The target is ADP-ribosyl cyclase/cyclic ADP-ribose hydrolase from Myrtoideae.

Target sequence: MATSSGYDHEVFLSFRGPDARSGIADVLYTNMIGKGIRVYKDDKNLGKGQEFVQELLEAINQSKISIPIFSKNYASSIWCLKEVAQMVECKKSKGQKIMPIFYDVDPKEVRYQTGGYEEAFRSHEKKTRYDKKTISEWKAALKEVSFVHGWDLHSKGEN

Starting minibinder sequence: MTEIEKFRKEVEETIEALKKEFKKLKKKVRKLRKKKGVSKKKKEELDDEVLVLEIQFIYDEIKLKLILARAEKEYKKRKKKKKK

Co-folded model of the target and the binder:
């Protein structure tokens, strides 16, 4: 019991690879690893099956802290949406901390699913693979996390 | 020394000052952690708080470095416009 009750890693890092991998995600990962923080970095979820989904969700469950990097196309990834929904579940069930980053995206866009987030959900809703309850849970998770204290980061030096 | 070199030095000094303060804080937490009567639960809470602070410091350092990079880019752009 005591040996199995520890966390496998301290941080779960969630991001949309094309948006963030070569930028903020790699920088955060490198800096955290350099400080001895154990980080799960999920940027390789293409072509995986149901077993990968369970392993991914368990990795979130086995983290002390989850860091979602909300970027322009974060919500276009079903995997990212599943990750943020699981983060909210872990927060509710065992008090996991969520430390969101808003990377070139307005927190209100994430909160209310406007702009690119609206377009992403419109696309997911056309597909029949996910029912309305699942879509609603993803939207609620984004809203909840967007109200958590987070960091705004602008990669291009505007405003 | 140019204005941009002054700014770079100020940013670097700020980062170093933050590093020193964080080291002092970690040392204080280690002392609290070692006191008699501190429960396993309390030690875990202290460790979690330090972890959160370490991540916050990493974020602040990254943000300061981005601010400096933007300022240096703007300085080079302005200097090119001054050439004949």
């Amino acid at each position: 019991m005591a040996t199995s009750s520890g966390y496998d890693h301290e941080v779960f890092l969630s991001f949309r690879g094309p948006d963030a991998r070569s930028g903020i995600a790699d920088v955060l990962y490198t800096n955290m690893i350099g400080k001895g923080i154990r980080v799960y970095k999920d940027d390789k979820n293409l072509g995986k099956g149901q077993e990968f989904v369970q392993e991914l969700l368990e990795a979130i469950n086995q983290s002390k802290i989850s860091i979602p990097i909300f970027s322009k196309n974060y919500a276009s990834s079903i995997w990212c949406l599943k990750e943020v929904a699981q983060m909210v579940e872990c927060k509710k069930s065992k008090g996991q901390k969520i430390m969101p980053i808003f990377y070139d995206v307005d927190p209100k866009e994430v909160r209310y699913q406007t702009g690119g987030y609206e377009e992403a959900f419109r696309s997911h809703e056309k597909k029949t693979r996910y029912d309305k309850k699942t879509i609603s849970e993803w939207k609620a998770a984004l809203k909840e996390v967007s109200f958590v204290h987070g960091w705004d980061l602008h990669s291009k030096g505007e405003n | 020394m140019t204005e941009i070199e002054k700014f770079r030095k100020e940013v670097e000094e700020t980062i170093e000052a933050l590093k020193k303060e964080f080291k002092k804080l970690k040392k204080k937490v280690r002392k609290l952690r070692k006191k008699k009567g501190v429960s396993k639960k309390k030690k875990e809470e202290l460790d979690d708080e330090v972890l959160v602070l370490e991540i916050q410091f990493i974020y602040d350092e990254i943000k300061l470095k981005l601010i400096l990079a933007r300022a240096e880019k703007e300085y080079k752009k302005r200097k090119k416009k001054k050439k004949k």

All structures and outcomes here are computational predictions, not measurements.

Problem: What do Tyr59Ile and Ile62Met, in the binder's second helix, do to the starting design?

Solution: Predicted binding is stronger, making this the best design so far. Ile59 keeps tyrosine's contact with target Trp151 and adds Ile101, while Met62 reaches target Ile24 as well as Val27 and Leu28. Binder Asp60 and Lys63 gain hydrogen bonds to target Trp151 and the Asp152 backbone, respectively. Either replacement may improve the hydrophobic fit.

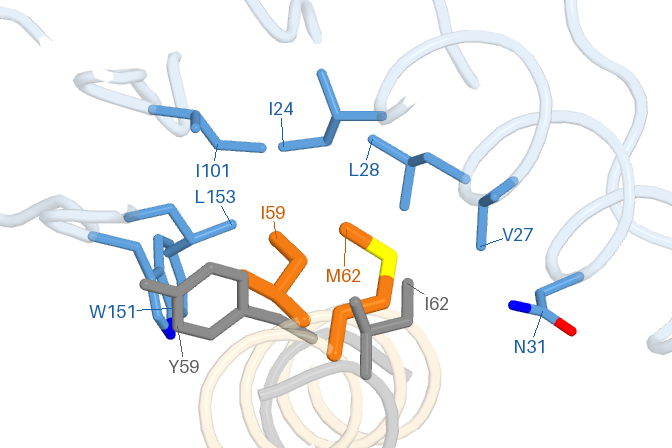
Tyr59Ile and Ile62Met near target Ile24, Ile101 and Trp151, with old side chains gray, new ones orange and target residues blue. Here and below, any dashes link polar atoms that lie close in one sampled model; the text follows the consensus of the predictions, so the two can differ.

Problem: How do Leu51Asn and Ile59Val, on the same helix, compare with that design?

Solution: They reduce predicted binding. Leu51 rests against target Glu10, Ile37 and Ile65, whereas polar Asn51 only grazes Glu10. The shorter Val59 keeps target Ile101 but loses Trp151. Lost hydrophobic contact is the likely cost.

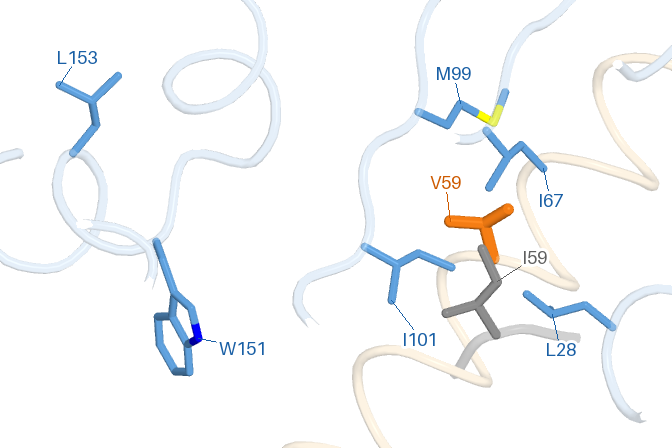
Ile59Val beside target Ile101 and Trp151.

Problem: What happens with Glu54Asp, Ile58Gln and Ile59Met?

Solution: Predicted binding is weaker. Binder position 54 loses target Lys35, which Gln58 picks up. Met59 adds target Ile67 and Met99, while binder Met62 loses Val27. A polar amide against target Met32 may offset the added contacts, though the trial isolates no cause.

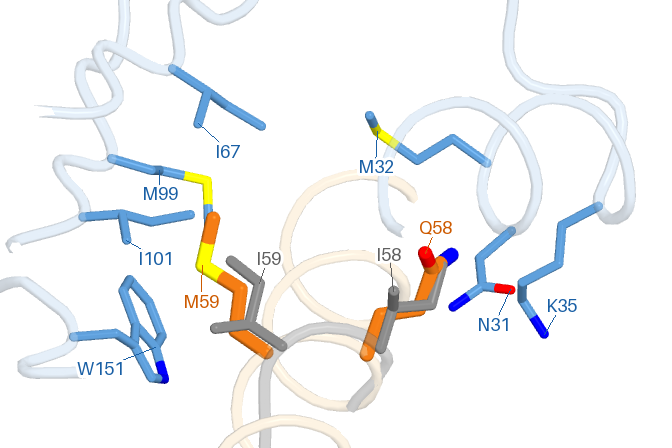
Ile58Gln and Ile59Met among target Met32, Lys35, Ile67 and Met99.

Problem: What follows from Leu51Tyr, Val52Lys and Leu66Asp?

Solution: Predicted binding is far weaker, and the binder cannot be placed reliably on the target. Beforehand, Leu51 meets target Ile37 and Ile65, Val52 meets target Lys97, and Leu66 meets target Leu153. Extra bulk, neighbouring positive charges and an acid beside a leucine are all plausible liabilities.

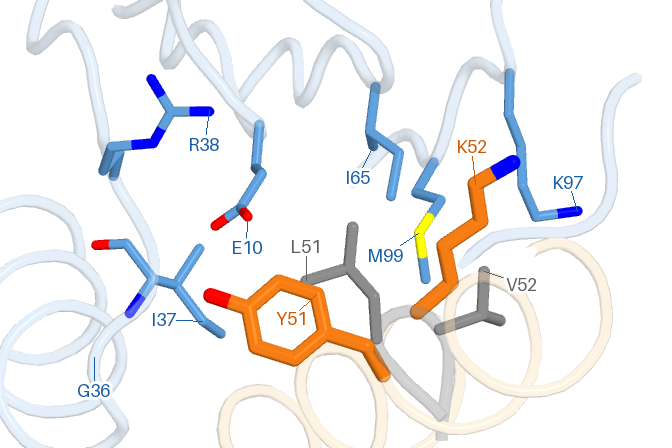
Leu51Tyr and Val52Lys laid onto the earlier design's pose, near target Ile37, Ile65 and Lys97.

Problem: How does the design respond to Ile55Val, Met62Ile and Lys63Gln?

Solution: Predicted binding is essentially unchanged, and the replacements are not kept. Val55 retains target Met99 and adds Met32 and Ile65, while Ile62 gives up target Ile24. Gln63 preserves lysine's hydrogen bond to the target Asp152 backbone, suggesting that this bond needs no positive charge.

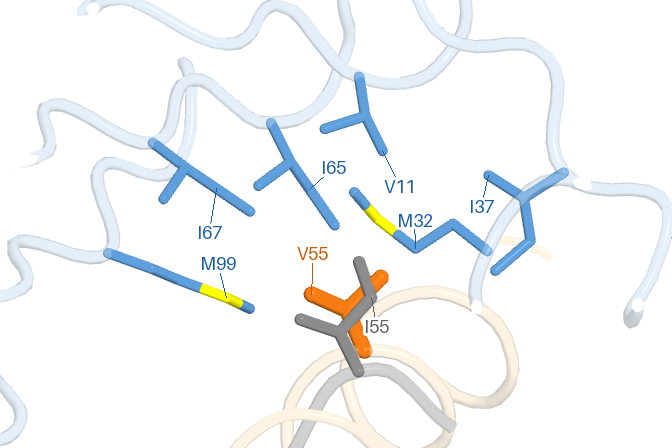
Ile55Val among target Met32, Ile65 and Met99.

Problem: What is the effect of Ile58Phe with Arg70Lys?

Solution: The pair weakens predicted binding. The phenylalanine ring keeps target Asn31 but trades Met32 for Val27 and Leu28. Lys70 touches target Lys156, losing arginine's contact with His154 and its hydrogen bond to the Ser155 backbone. Either change could be responsible.

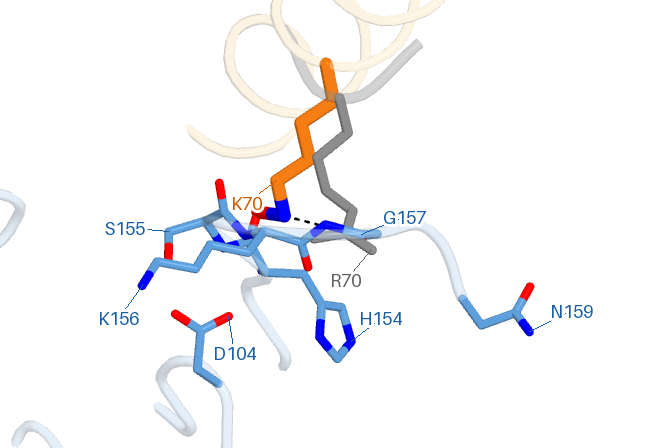
Arg70Lys beside target His154, Ser155 and Lys156.

Problem: What if Ile55Val is paired with Asp60Glu?

Solution: Predicted binding stays about level, so neither is adopted. Val55 again adds target Met32 and Ile65. The longer Glu60 keeps the hydrogen bond to target Trp151 and also lies against that residue. The extra contacts bring no evident benefit.

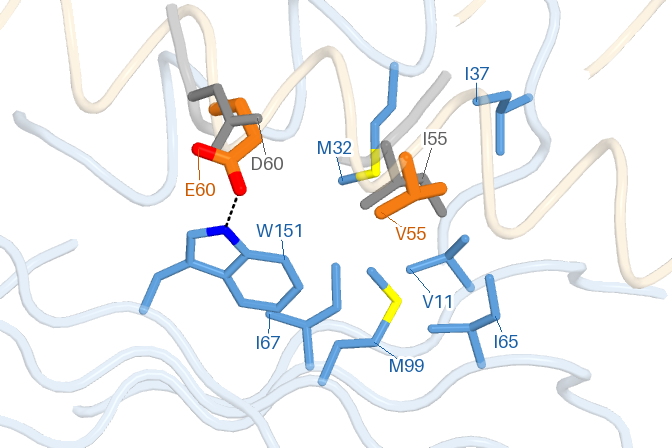
Ile55Val and Asp60Glu with target Met32, Ile65 and Trp151.

Problem: How do Ile58Val, Asp60Lys and Lys63Glu fare?

Solution: Predicted binding is reduced. Val58 exchanges target Met32 for Lys35, and Lys60 finds no lasting partner. The hydrogen bonds to target Trp151 and Asp152 both disappear, probably because lysine cannot accept one from the tryptophan ring and glutamate cannot donate one to a backbone carbonyl.

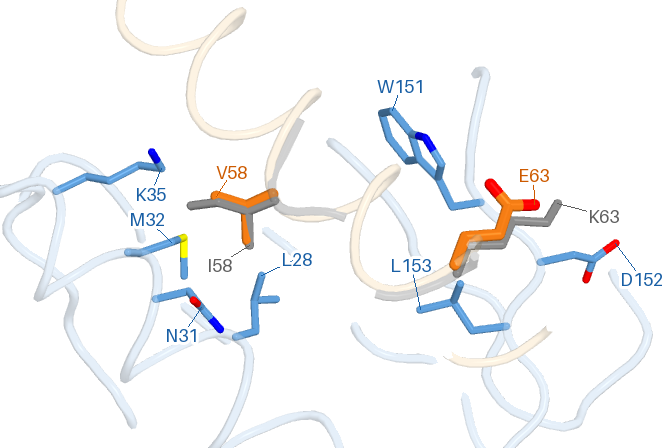
Ile58Val and Lys63Glu with target Met32, Lys35 and Asp152.

Problem: What comes of Glu54Asn and Arg70Ser?

Solution: Predicted binding hardly moves, and the best design so far stands. Asn54 touches target Lys35 as glutamate does. Ser70 exchanges the target's His154 and Ser155, hydrogen bond included, for Lys156. That bond seems dispensable, although new contacts from binder Ile55 and Ile58 may compensate.

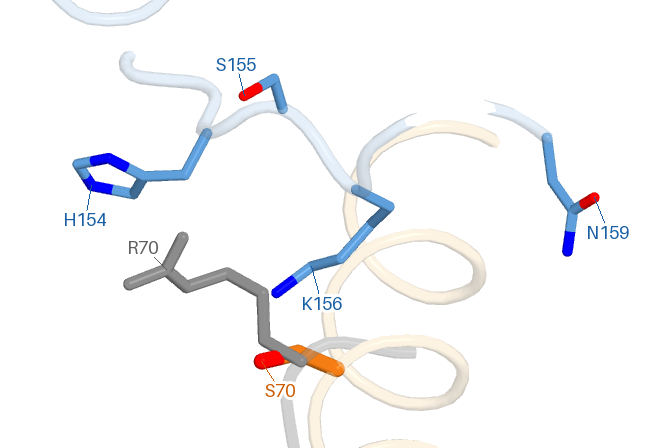
Arg70Ser near target His154, Ser155 and Lys156.

Problem: What do Asp48Asn and Lys63Arg do together?

Solution: They leave predicted binding about the same and are set aside. Neutral Asn48 loses the salt bridge to target Lys64, while Arg63 retains the bond to the target Asp152 backbone and the contact with Leu153. The salt bridge appears not to be essential.

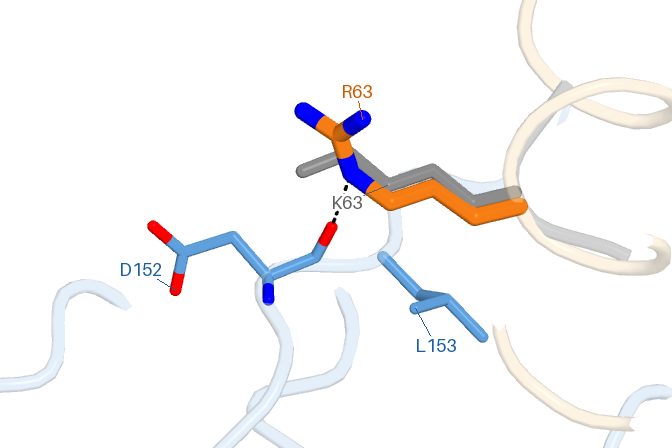
Lys63Arg beside target Asp152 and Leu153.

Problem: What if Lys63Arg comes with Lys73Glu instead?

Solution: Again predicted binding is much the same, and neither is kept. Arg63 does what lysine does. Glu73 loses a hydrogen bond to the target Gly157 backbone and settles against Lys156, suggesting that this target loop tolerates different partners.

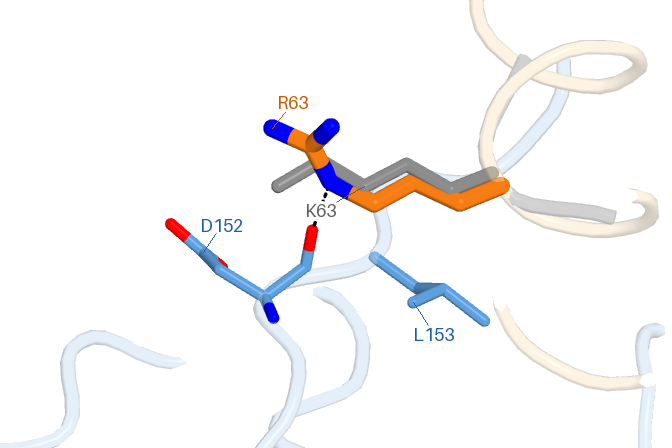
Lys63Arg with target Asp152 and Leu153.

Problem: How do Val52Tyr and Ile59Tyr affect the design?

Solution: Predicted binding is greatly reduced. Tyr52 touches target Ile65 in addition to Lys97. Tyr59 keeps target Ile101 and Trp151 and bonds to the Asp152 backbone, while binder Lys63 loses its bond there. Two large rings may crowd the interface, but the contacts alone do not explain so large a drop.

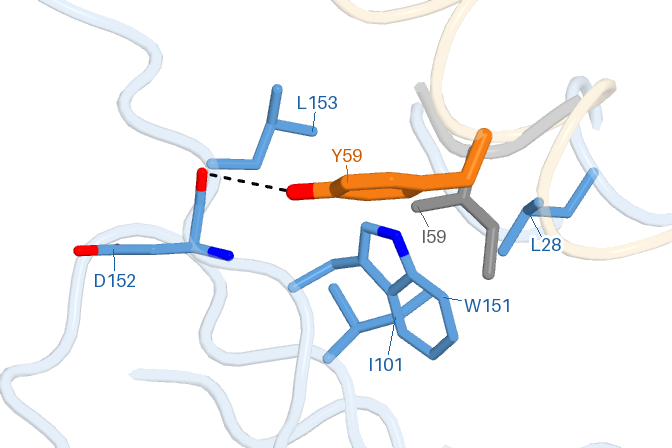
Ile59Tyr near target Ile101, Trp151 and Asp152.

Problem: What results from Val52Ala, Asp60Glu and Met62Ile?

Solution: Predicted binding is improved, and this becomes the best design so far. All three keep their target partners: Lys97 for Ala52, Trp151 for Glu60, and Ile24, Val27 and Leu28 for Ile62. Binder Leu51 gains target Lys64, and binder Ile55 gains target Ile65 and Ile67. Glu60 and Ile62 each appear in earlier neutral trials, so the smaller Ala52 may let the helix sit closer, but no trial isolates it.

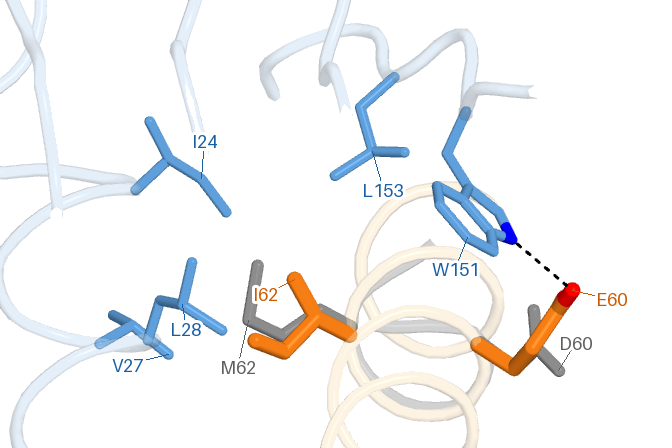
Met62Ile and Asp60Glu with target Ile24, Val27, Leu28 and Trp151.

Problem: What do Ile58Leu, Arg70Thr and Lys73Ile do to this new design?

Solution: Predicted binding is much weaker, and the binder sits differently. Position 58 leaves target Asn31, Met32 and Lys35 for Leu28, Met99, Ile101 and Trp151. Positions 70 and 73 abandon the target loop spanning His154 to Glu158; Thr70 bonds to target Lys64, which Ile73 only brushes. The original residues may jointly help orient the helix.

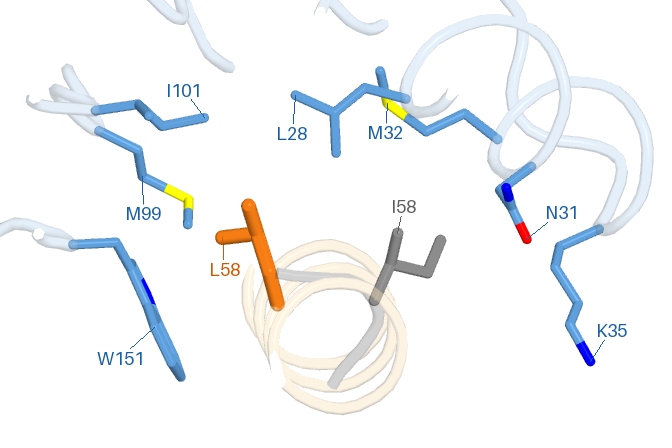
Ile58Leu with target Leu28, Met32, Met99 and Trp151.

Problem: How does a trial of Ile59Arg and Ile62Thr turn out?

Solution: Predicted binding weakens, and the binder shifts. Arg59 bonds to the target Pro100 backbone but loses Trp151, as does binder Glu60. Thr62 keeps target Leu28 but loses Ile24 and Val27. New polar links, including a salt bridge from binder Arg70 to target Asp104, apparently cannot repay the lost hydrophobic contact.

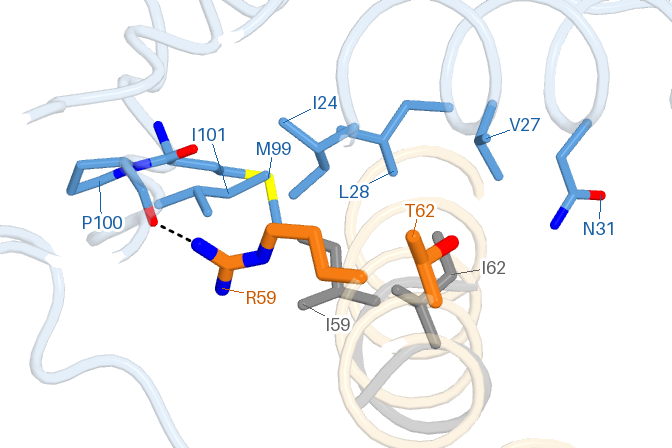
Ile59Arg and Ile62Thr near target Leu28, Pro100 and Ile101.

The best design overall carries Val52Ala, Tyr59Ile and Asp60Glu, with position 62 back at isoleucine. Its predicted binding is far stronger than the starting design's, and its interface is modelled with confidence.

Final sequence: MTEIEKFRKEVEETIEALKKEFKKLKKKVRKLRKKKGVSKKKKEELDDEVLALEIQFIIEEIKLKLILARAEKEYKKRKKKKKK

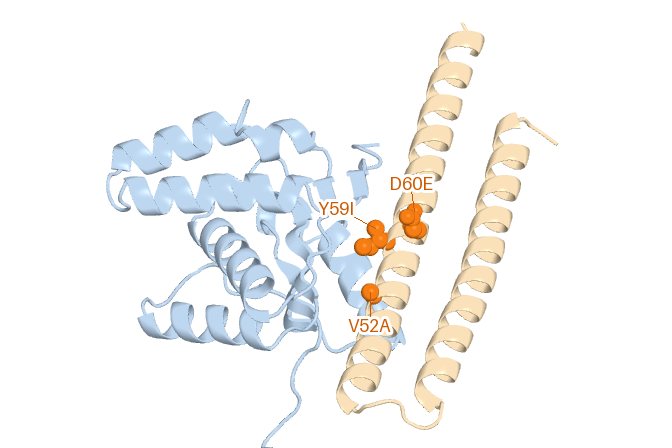
The final complex, with the target pale blue, the binder pale orange and side chains that differ from the start as orange spheres.

The predictions favor a binder helix with an aliphatic face. Binder Leu51, Ile55 and Ile59 cover the target's strand residues Ile65, Ile67, Met99, Ile101 and Trp151, while binder Ile58 and Ile62 meet the target's helical stretch from Ile24 to Lys35. Around this core, they favor a small residue at binder position 52, an acid at 60 to accept a hydrogen bond from target Trp151, a hydrogen bond donor at 63, and leucine retained at 66 against target Leu153. Binder positions 48, 54, 70 and 73 appear more tolerant.

Because the replacements come in groups, what to avoid is inferred: polar or charged residues on the aliphatic face, large side chains at 52, aromatic rings at 51 or 59, and reversed charges at 60 and 63. Isoleucine looks worth keeping at both 58 and 59, since every trial that replaces either one reduces predicted binding.